A tryptophan on one of the target's helices marks one end of the site we are looking at, on the polymerase nucleotidyl transferase domain-containing protein of Thermococcus barophilus. The surface runs along that helix, past polar and aliphatic side chains, to a loop tyrosine and a neighbouring strand. The binder is a helical miniprotein of 68 residues. Every structure and every effect on binding described here comes from prediction, not from laboratory measurement.

Target: MKDYKKIAEEFGREVSKLLGDQLVKVILFGSVARGKERENSDIDVLIIVRDNSWKIQQDVSGIVLKYLIKYGVYISVKVVTEEEFEIMRDMHSSFYHEVFREGIRIA

Starting binder: MLERILRIRRKIAKEQGLSPADQRLVDKFFRDYVVKMGRLASSPEQEREVERIARELLDALIRVLARR

Computed backbone of the complex, before any changes:
Amino acid sequence: MKDYKKIAEEFGREVSKLLGDQLVKVILFGSVARGKERENSDIDVLIIVRDNSWKIQQDVSGIVLKYLIKYGVYISVKVVTEEEFEIMRDMHSSFYHEVFREGIRIA
Amino acid sequence: MLERILRIRRKIAKEQGLSPADQRLVDKFFRDYVVKMGRLASSPEQEREVERIARELLDALIRVLARR
Repeated sequence: MKDYKKIAEEFGREVSKLLGDQLVKVILFGSVARGKERENSDIDVLIIVRDNSWKIQQDVSGIVLKYLIKYGVYISVKVVTEEEFEIMRDMHSSFYHEVFREGIRIA
Repeated sequence: MLERILRIRRKIAKEQGLSPADQRLVDKFFRDYVVKMGRLASSPEQEREVERIARELLDALIRVLARR
């Protein structure tokens, strides 16, 4: 079975390099963060940025495809701004709590 | 126009013999990344750029899936 956590950490470094100052943090969550991934699990990643743009989405889409080609792994990315993440916190969303309790910062 | 790009790529995926699971992966990638990129385009130039990139990404994805 692939080393999903190591692949996620590599992905986080590549995202950090590409997004530069726009990146706030990259958080791994979901089954891989819990150590419960199975064969063909997605890698769930939250990318928090200062401002979102189509250029950021373009860059992320390209890296995701690269990892699907290189490792056969689908990385399921959610891109949010700091403001959007604060709103999720204030709404007590189940997504926010999953990330807060179980998320692992990887960049 | 992004929906037409996907519709054409669904046909190509079937013609290339992608499994139903891989066909669903094409749809998933479109929803996860292509649609979101399109929503952030704010000019006709950016819209054309998103469409070009969508074709390139989906074509590359189908080629990779067809070879495995």

At the outset, the binder's second helix lays Leu25, Lys28, Phe29, Asp32 and Tyr33 around the target's Tyr74, while Met37 and Leu40 meet its Trp54. The third helix adds cover for Trp54 and reaches the target's Leu65, Leu68 and Ile69. Mutations are always in the binder, and each variant is compared with the parent, the best design up to that point.

Lysine 36 to leucine is likely a setback. The lysine only grazes the target's Gln57 and Val77, and the leucine settles against Gln57, but the binder's Tyr33, Glu49 and Ile53 lose their contacts with the target's Val77, Trp54 and Gln58, respectively. A branched, greasy side chain may sit awkwardly beside this polar patch.

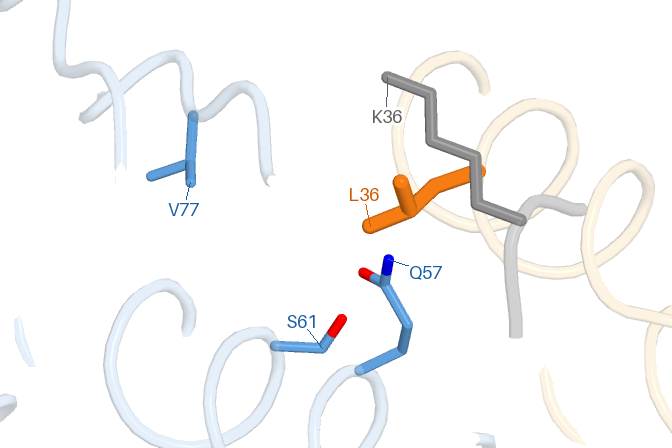
Lysine 36 to leucine near the target's Gln57, Ser61 and Val77, with the old side chain in gray, the new one in orange and target residues in blue. Each close-up shows one of several predicted models, with close polar atoms joined by dashes; some don't hold up in repeat predictions, and the text doesn't count them.

Mutate aspartate 32 and tyrosine 33 both to isoleucine, and predicted binding is greatly diminished. The model cannot place this binder reliably. In the parent, Asp32 hydrogen-bonds to the target's Tyr74, and Tyr33 lies against Ser61, Val64, Tyr74 and Val77 while bonding to the backbone of Ile75 and Val77. Isoleucine side chains can make none of those hydrogen bonds, a plausible cause.

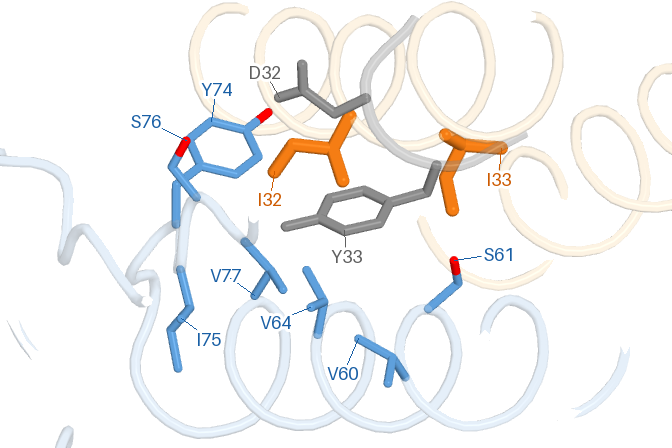
Aspartate 32 and tyrosine 33 to isoleucine, with the target's Ser61, Val64 and Tyr74 through Val77.

With leucine 25 to glycine and lysine 28 to alanine in place, the binder appears to underperform the parent. Glycine hardly reaches the target's Leu68 and Tyr74, which the leucine covers. Alanine still touches Tyr74 but gives up the salt bridge to the target's Asp42. Either loss could matter, and glycine may also loosen the helix.

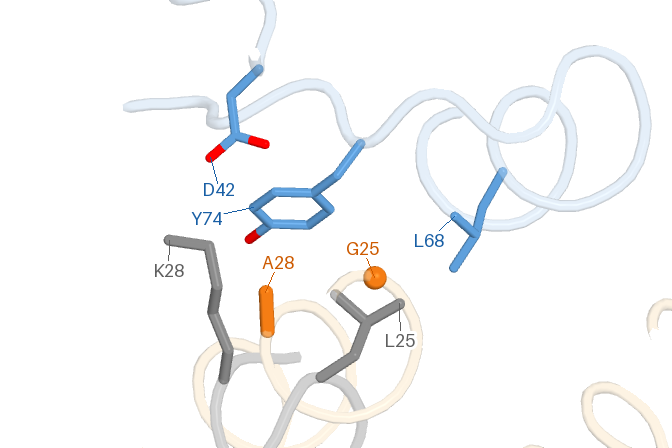
Leucine 25 to glycine and lysine 28 to alanine, beside the target's Asp42, Leu68 and Tyr74.

Carrying aspartate 32 to leucine and tyrosine 33 to valine, the binder is predicted to bind far worse than the parent. Again no dependable arrangement emerges. A different aliphatic pair removes the same hydrogen bonds to the target's Tyr74 and strand backbone, suggesting that hydrophobic surface alone is not enough here.

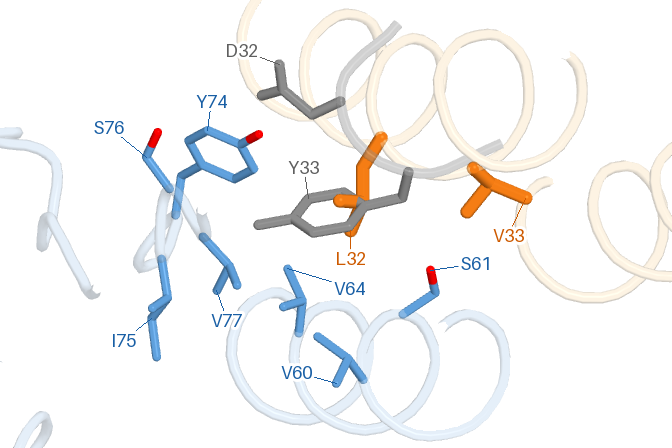
Aspartate 32 to leucine and tyrosine 33 to valine, facing the target's Ser61, Val64 and Tyr74 through Val77.

With leucine 25 to isoleucine and alanine 60 to lysine, the modelled binder holds the target much less firmly. Its position is too uncertain to read contacts from. Isoleucine branches closer to the backbone and might fit poorly against the target's Leu68 and Tyr74, while lysine puts a charge where alanine just brushes the target's Leu65. We cannot separate the two effects.

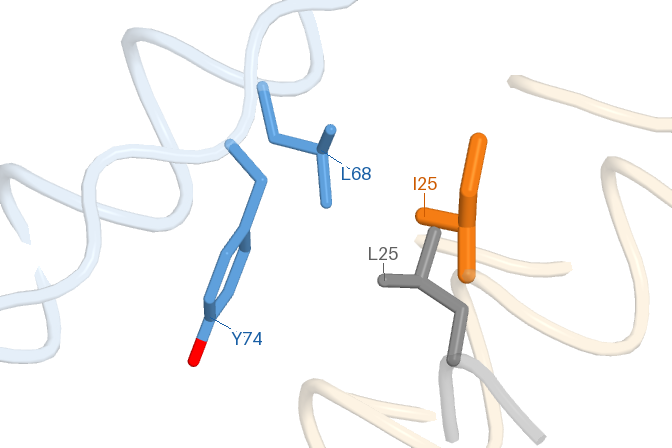
Leucine 25 to isoleucine, next to the target's Leu68 and Tyr74.

Our calculations indicate that tyrosine 33 to phenylalanine with leucine 40 to valine disfavors complex formation. Valine keeps the leucine's contacts with the target's Ser53, Trp54 and Gln57. Phenylalanine, lacking the hydroxyl, loses the backbone hydrogen bonds and rests only on the target's Ser61. That points toward a need for a polar group at 33, although the valine may contribute.

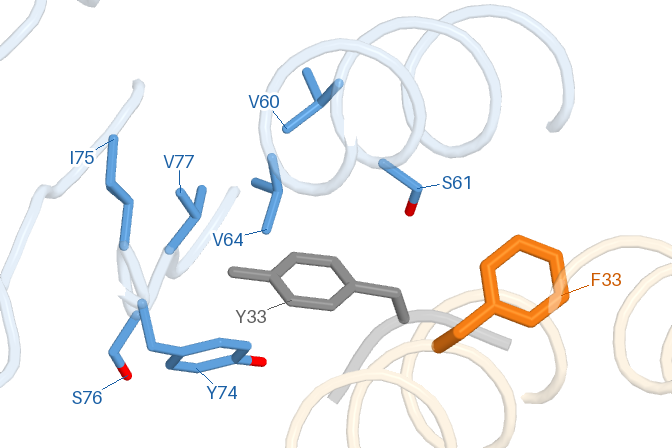
Tyrosine 33 to phenylalanine, among the target's Ser61, Val64 and Tyr74 through Val77.

Glutamate 49 to arginine together with alanine 60 to lysine is likely a step backward. Arginine lies against the target's Trp54 as glutamate does, and the lysine finds no lasting partner. Farther away, the binder's Tyr33 leaves the target's Val64, Tyr74 and Ile75 for Gln58. The interface seems to shift, and the local contacts do not say why.

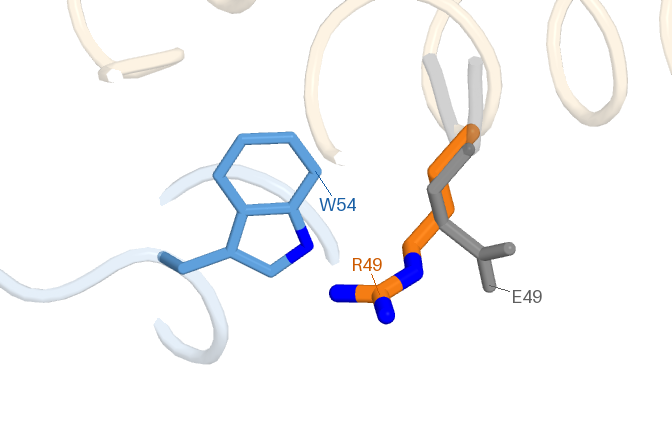
Glutamate 49 to arginine at the target's Trp54, with the old binder superimposed on the new pose.

Mutate aspartate 32 to phenylalanine and leucine 61 to valine, and computed binding is diminished. The ring reaches the target's Ser61 and Val77 but forfeits the hydrogen bond to Tyr74, and the binder's Phe29 and Tyr33 also come off that tyrosine. The shorter valine keeps the target's Leu65 and loses Leu68. The new ring contacts apparently do not repay these losses.

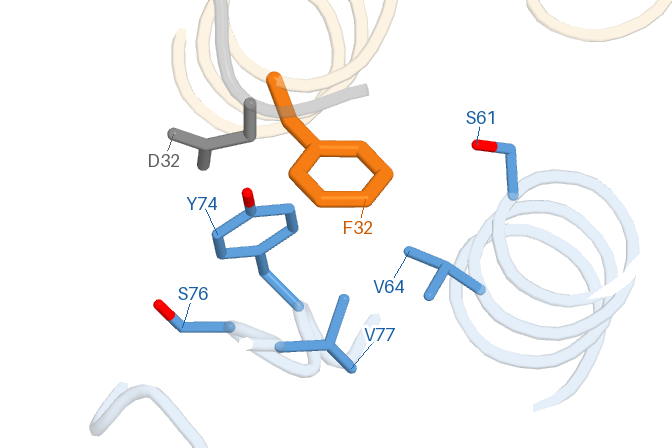
Aspartate 32 to phenylalanine, with the target's Ser61, Val64, Tyr74, Ser76 and Val77.

With aspartate 32 to glutamate and tyrosine 33 to asparagine in place, the binder is predicted to outbind the parent by a wide margin. Glutamate keeps the hydrogen bond to the target's Tyr74 and, being longer, also bonds to Ser76. Asparagine gives up the ring's broad contact and backbone bonds, but hydrogen-bonds to the target's Ser61 and Tyr74. The binder's Lys36 now reaches the target's Val79 backbone and forms a salt bridge with Glu84, while Leu25 and Leu61 let go of the target's Leu68.

Matching the target's hydroxyls with polar partners seems to count for more than aromatic bulk, though the credit belongs to the pair. This variant becomes the parent.

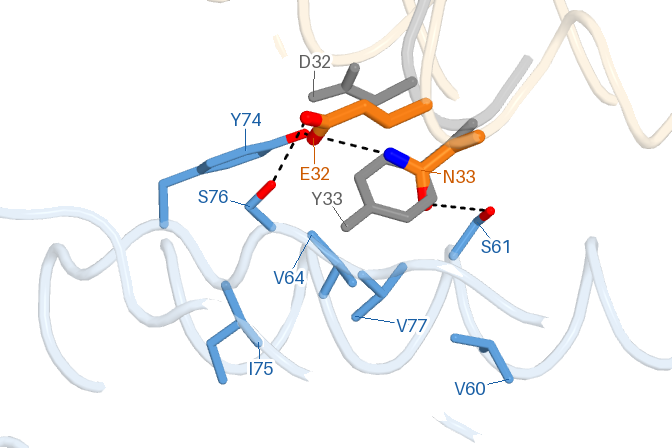
Aspartate 32 to glutamate and tyrosine 33 to asparagine, with the target's Ser61, Val64, Tyr74 and Ser76.

Carrying lysine 36 to leucine and arginine 67 to methionine, the binder is expected to bind far worse than its new parent. Leucine keeps the target's Gln57 but loses the bonds to Val79 and Glu84, and methionine drops the arginine's faint contact with Ile69. The binder's Phe29 also slips off the target's Val64 and Leu65. Both variants with leucine at 36 disturb contacts elsewhere, so its shape may matter more than the missing charge.

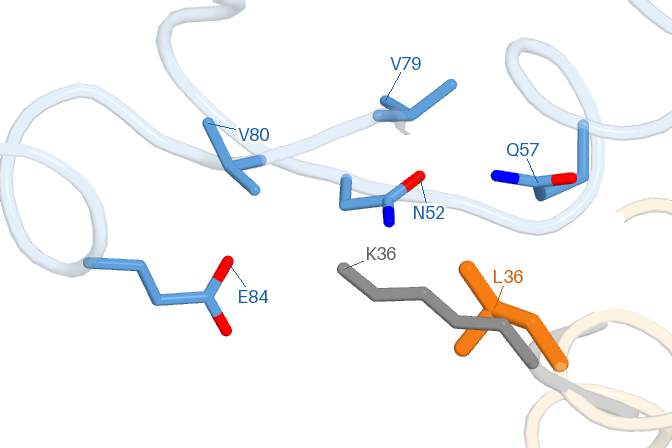
Lysine 36 to leucine, near the target's Gln57, Val79 and Glu84.

With leucine 57 to valine, the binder holds the target much less firmly in the prediction. Leucine spans the target's Ser61 and Leu65, whereas valine reaches only Leu65. The binder's Lys36, Leu40 and Ile53 also lose their links to the target's Glu84, Asn52 and Trp54, respectively. Such a spread from one mutation suggests that the leucine helps seat both helices.

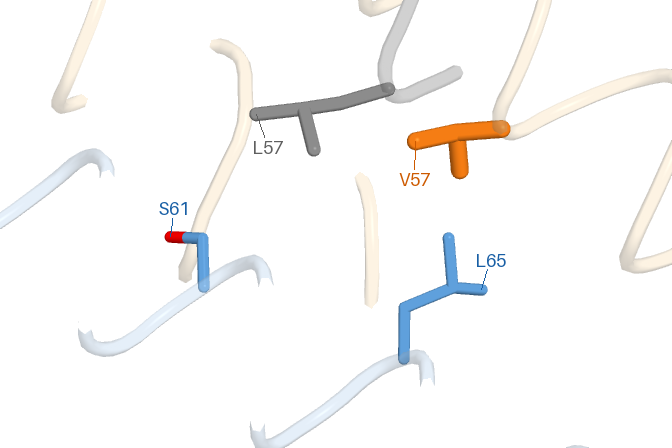
Leucine 57 to valine, opposite the target's Ser61 and Leu65.

Our calculations indicate that methionine 37 to histidine with arginine 67 to lysine strongly disfavors the complex. Histidine stays against the target's Gln57 and Gln58 and even hydrogen-bonds to their backbone, but abandons the methionine's contact with Trp54. The new lysine makes no steady contact, and the salt bridge to the target's Glu84 disappears. A flexible, nonpolar side chain probably suits the indole better, though position 67 is not ruled out.

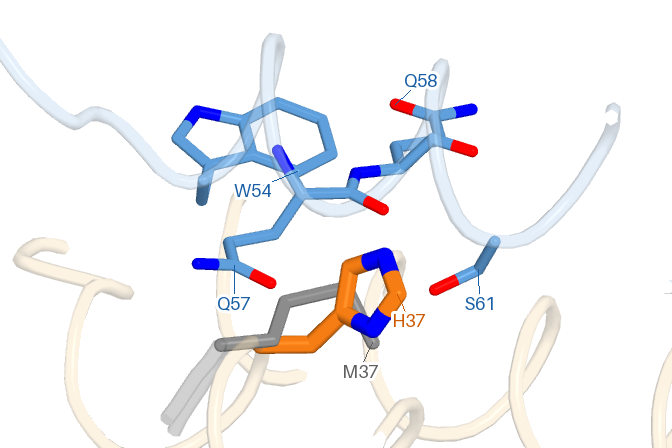
Methionine 37 to histidine, beside the target's Trp54, Gln57, Gln58 and Ser61.

Glutamate 32 to tryptophan combined with valine 50 to serine is likely a major setback. The model finds no convincing placement. The pair removes the carboxylate that bonds to the target's Tyr74 and Ser76, along with a nonpolar contact on Trp54, so both ends of the site may suffer.

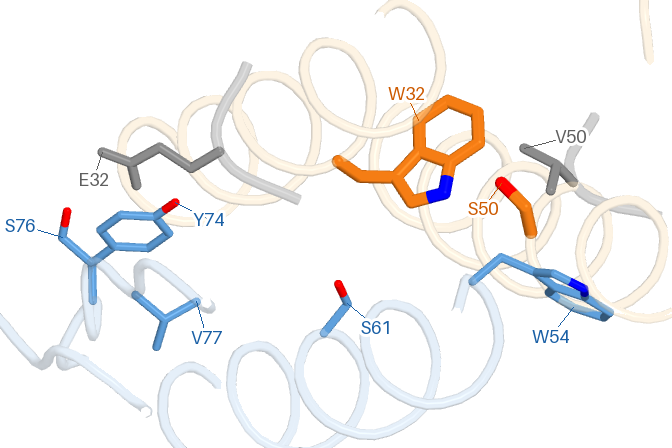
Glutamate 32 to tryptophan and valine 50 to serine, overlaid on the parent's pose with the target's Trp54, Tyr74 and Ser76.

Mutate glutamate 32 to phenylalanine and arginine 68 to histidine, and predicted binding falls sharply. Here too the binder's position is unresolved. Its Arg68 only skims the target's Leu68 and Gly72 in the parent, so the likelier cause is losing the glutamate's hydrogen bonds to Tyr74 and Ser76.

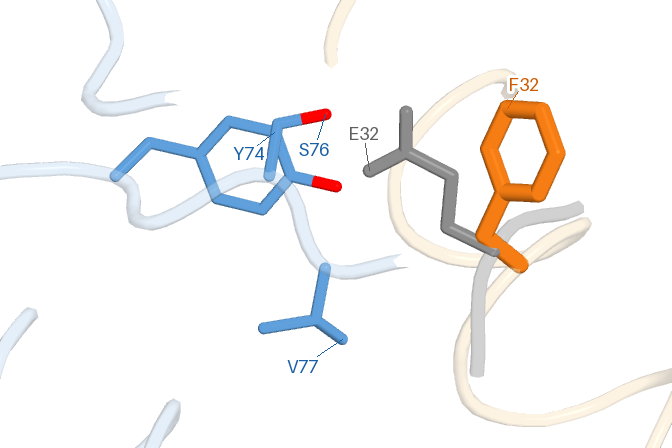
Glutamate 32 to phenylalanine, by the target's Tyr74, Ser76 and Val77.

With isoleucine 53 to alanine in place, the binder appears to outbind the parent. Isoleucine touches the target's Trp54 and Gln58, alanine only Gln58, and the binder's Leu57 loses the target's Leu65. These contacts do not explain the gain; alanine may relieve crowding or simply favor the helix. The mutation is carried forward.

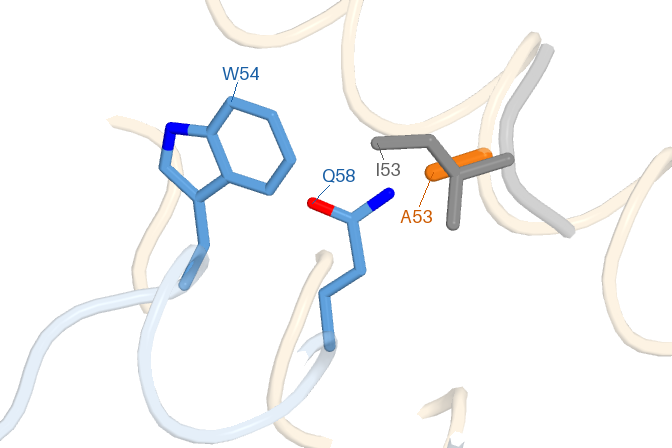
Isoleucine 53 to alanine, next to the target's Trp54 and Gln58.

Carrying lysine 36 to alanine and valine 64 to isoleucine, the binder is predicted to bind better than the parent. Alanine keeps the target's Gln57 but gives up Val79 and Glu84, so that salt bridge is dispensable in this setting. The binder's Leu40 also leaves Gln57. Isoleucine retains the valine's contacts with the target's Leu68 and Ile69 and adds Leu65, plausibly covering that hydrophobic patch more fully. Both mutations are kept, and neither can be credited alone.

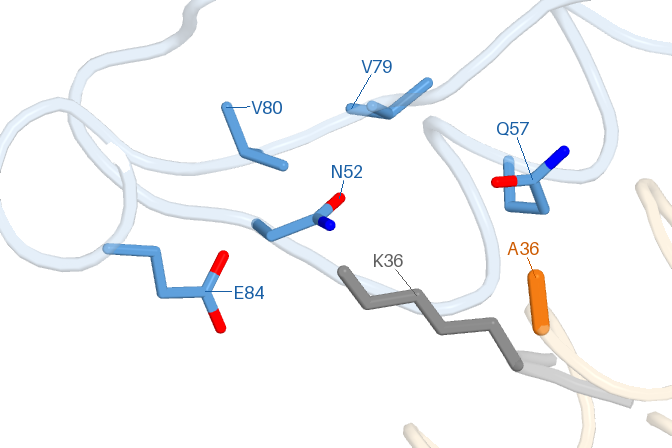
Lysine 36 to alanine, with the target's Gln57, Val79 and Glu84.

That variant is the best overall, carrying Glu32, Asn33, Ala36, Ala53 and Ile64. It is predicted to bind far better than the start, with a confidently modelled interface.

Final binder: MLERILRIRRKIAKEQGLSPADQRLVDKFFRENVVAMGRLASSPEQEREVERAARELLDALIRILARR

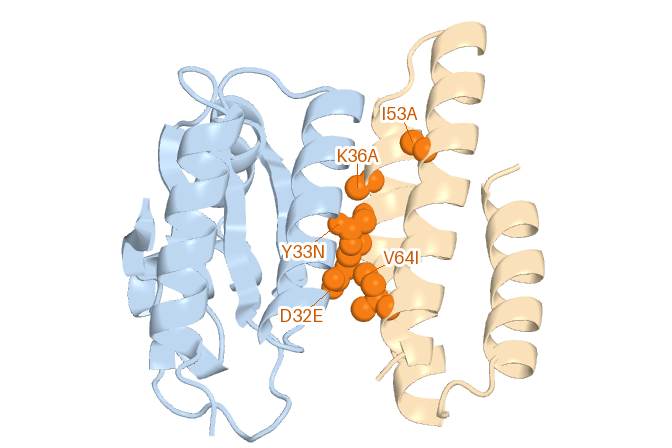
The final complex, with the target in pale blue, the binder in pale orange and side chains that differ from the start as orange spheres.

The predictions favor a polar centre with nonpolar flanks. At the centre, binder Glu32 and Asn33 pair with the hydroxyls of the target's Ser61, Tyr74 and Ser76. Binder Leu25, Lys28 and Phe29 surround Tyr74, with the lysine also bridging to the target's Asp42. On one flank, the target's Trp54 is best served by keeping binder Met37, Leu40 and Val50 against it. On the other, binder Phe29, Leu61 and Ile64 cover the patch formed by the target's Val64, Leu65, Leu68 and Ile69. Between the flanks, the models prefer leucine at binder position 57 and small side chains at 53 and perhaps 36.

They disfavor leucine at 36 and valine at 57 and, with the caveat that these changes came in pairs, hydrophobic replacements at 32 or 33, lysine at 60 and trimming of 25 and 28.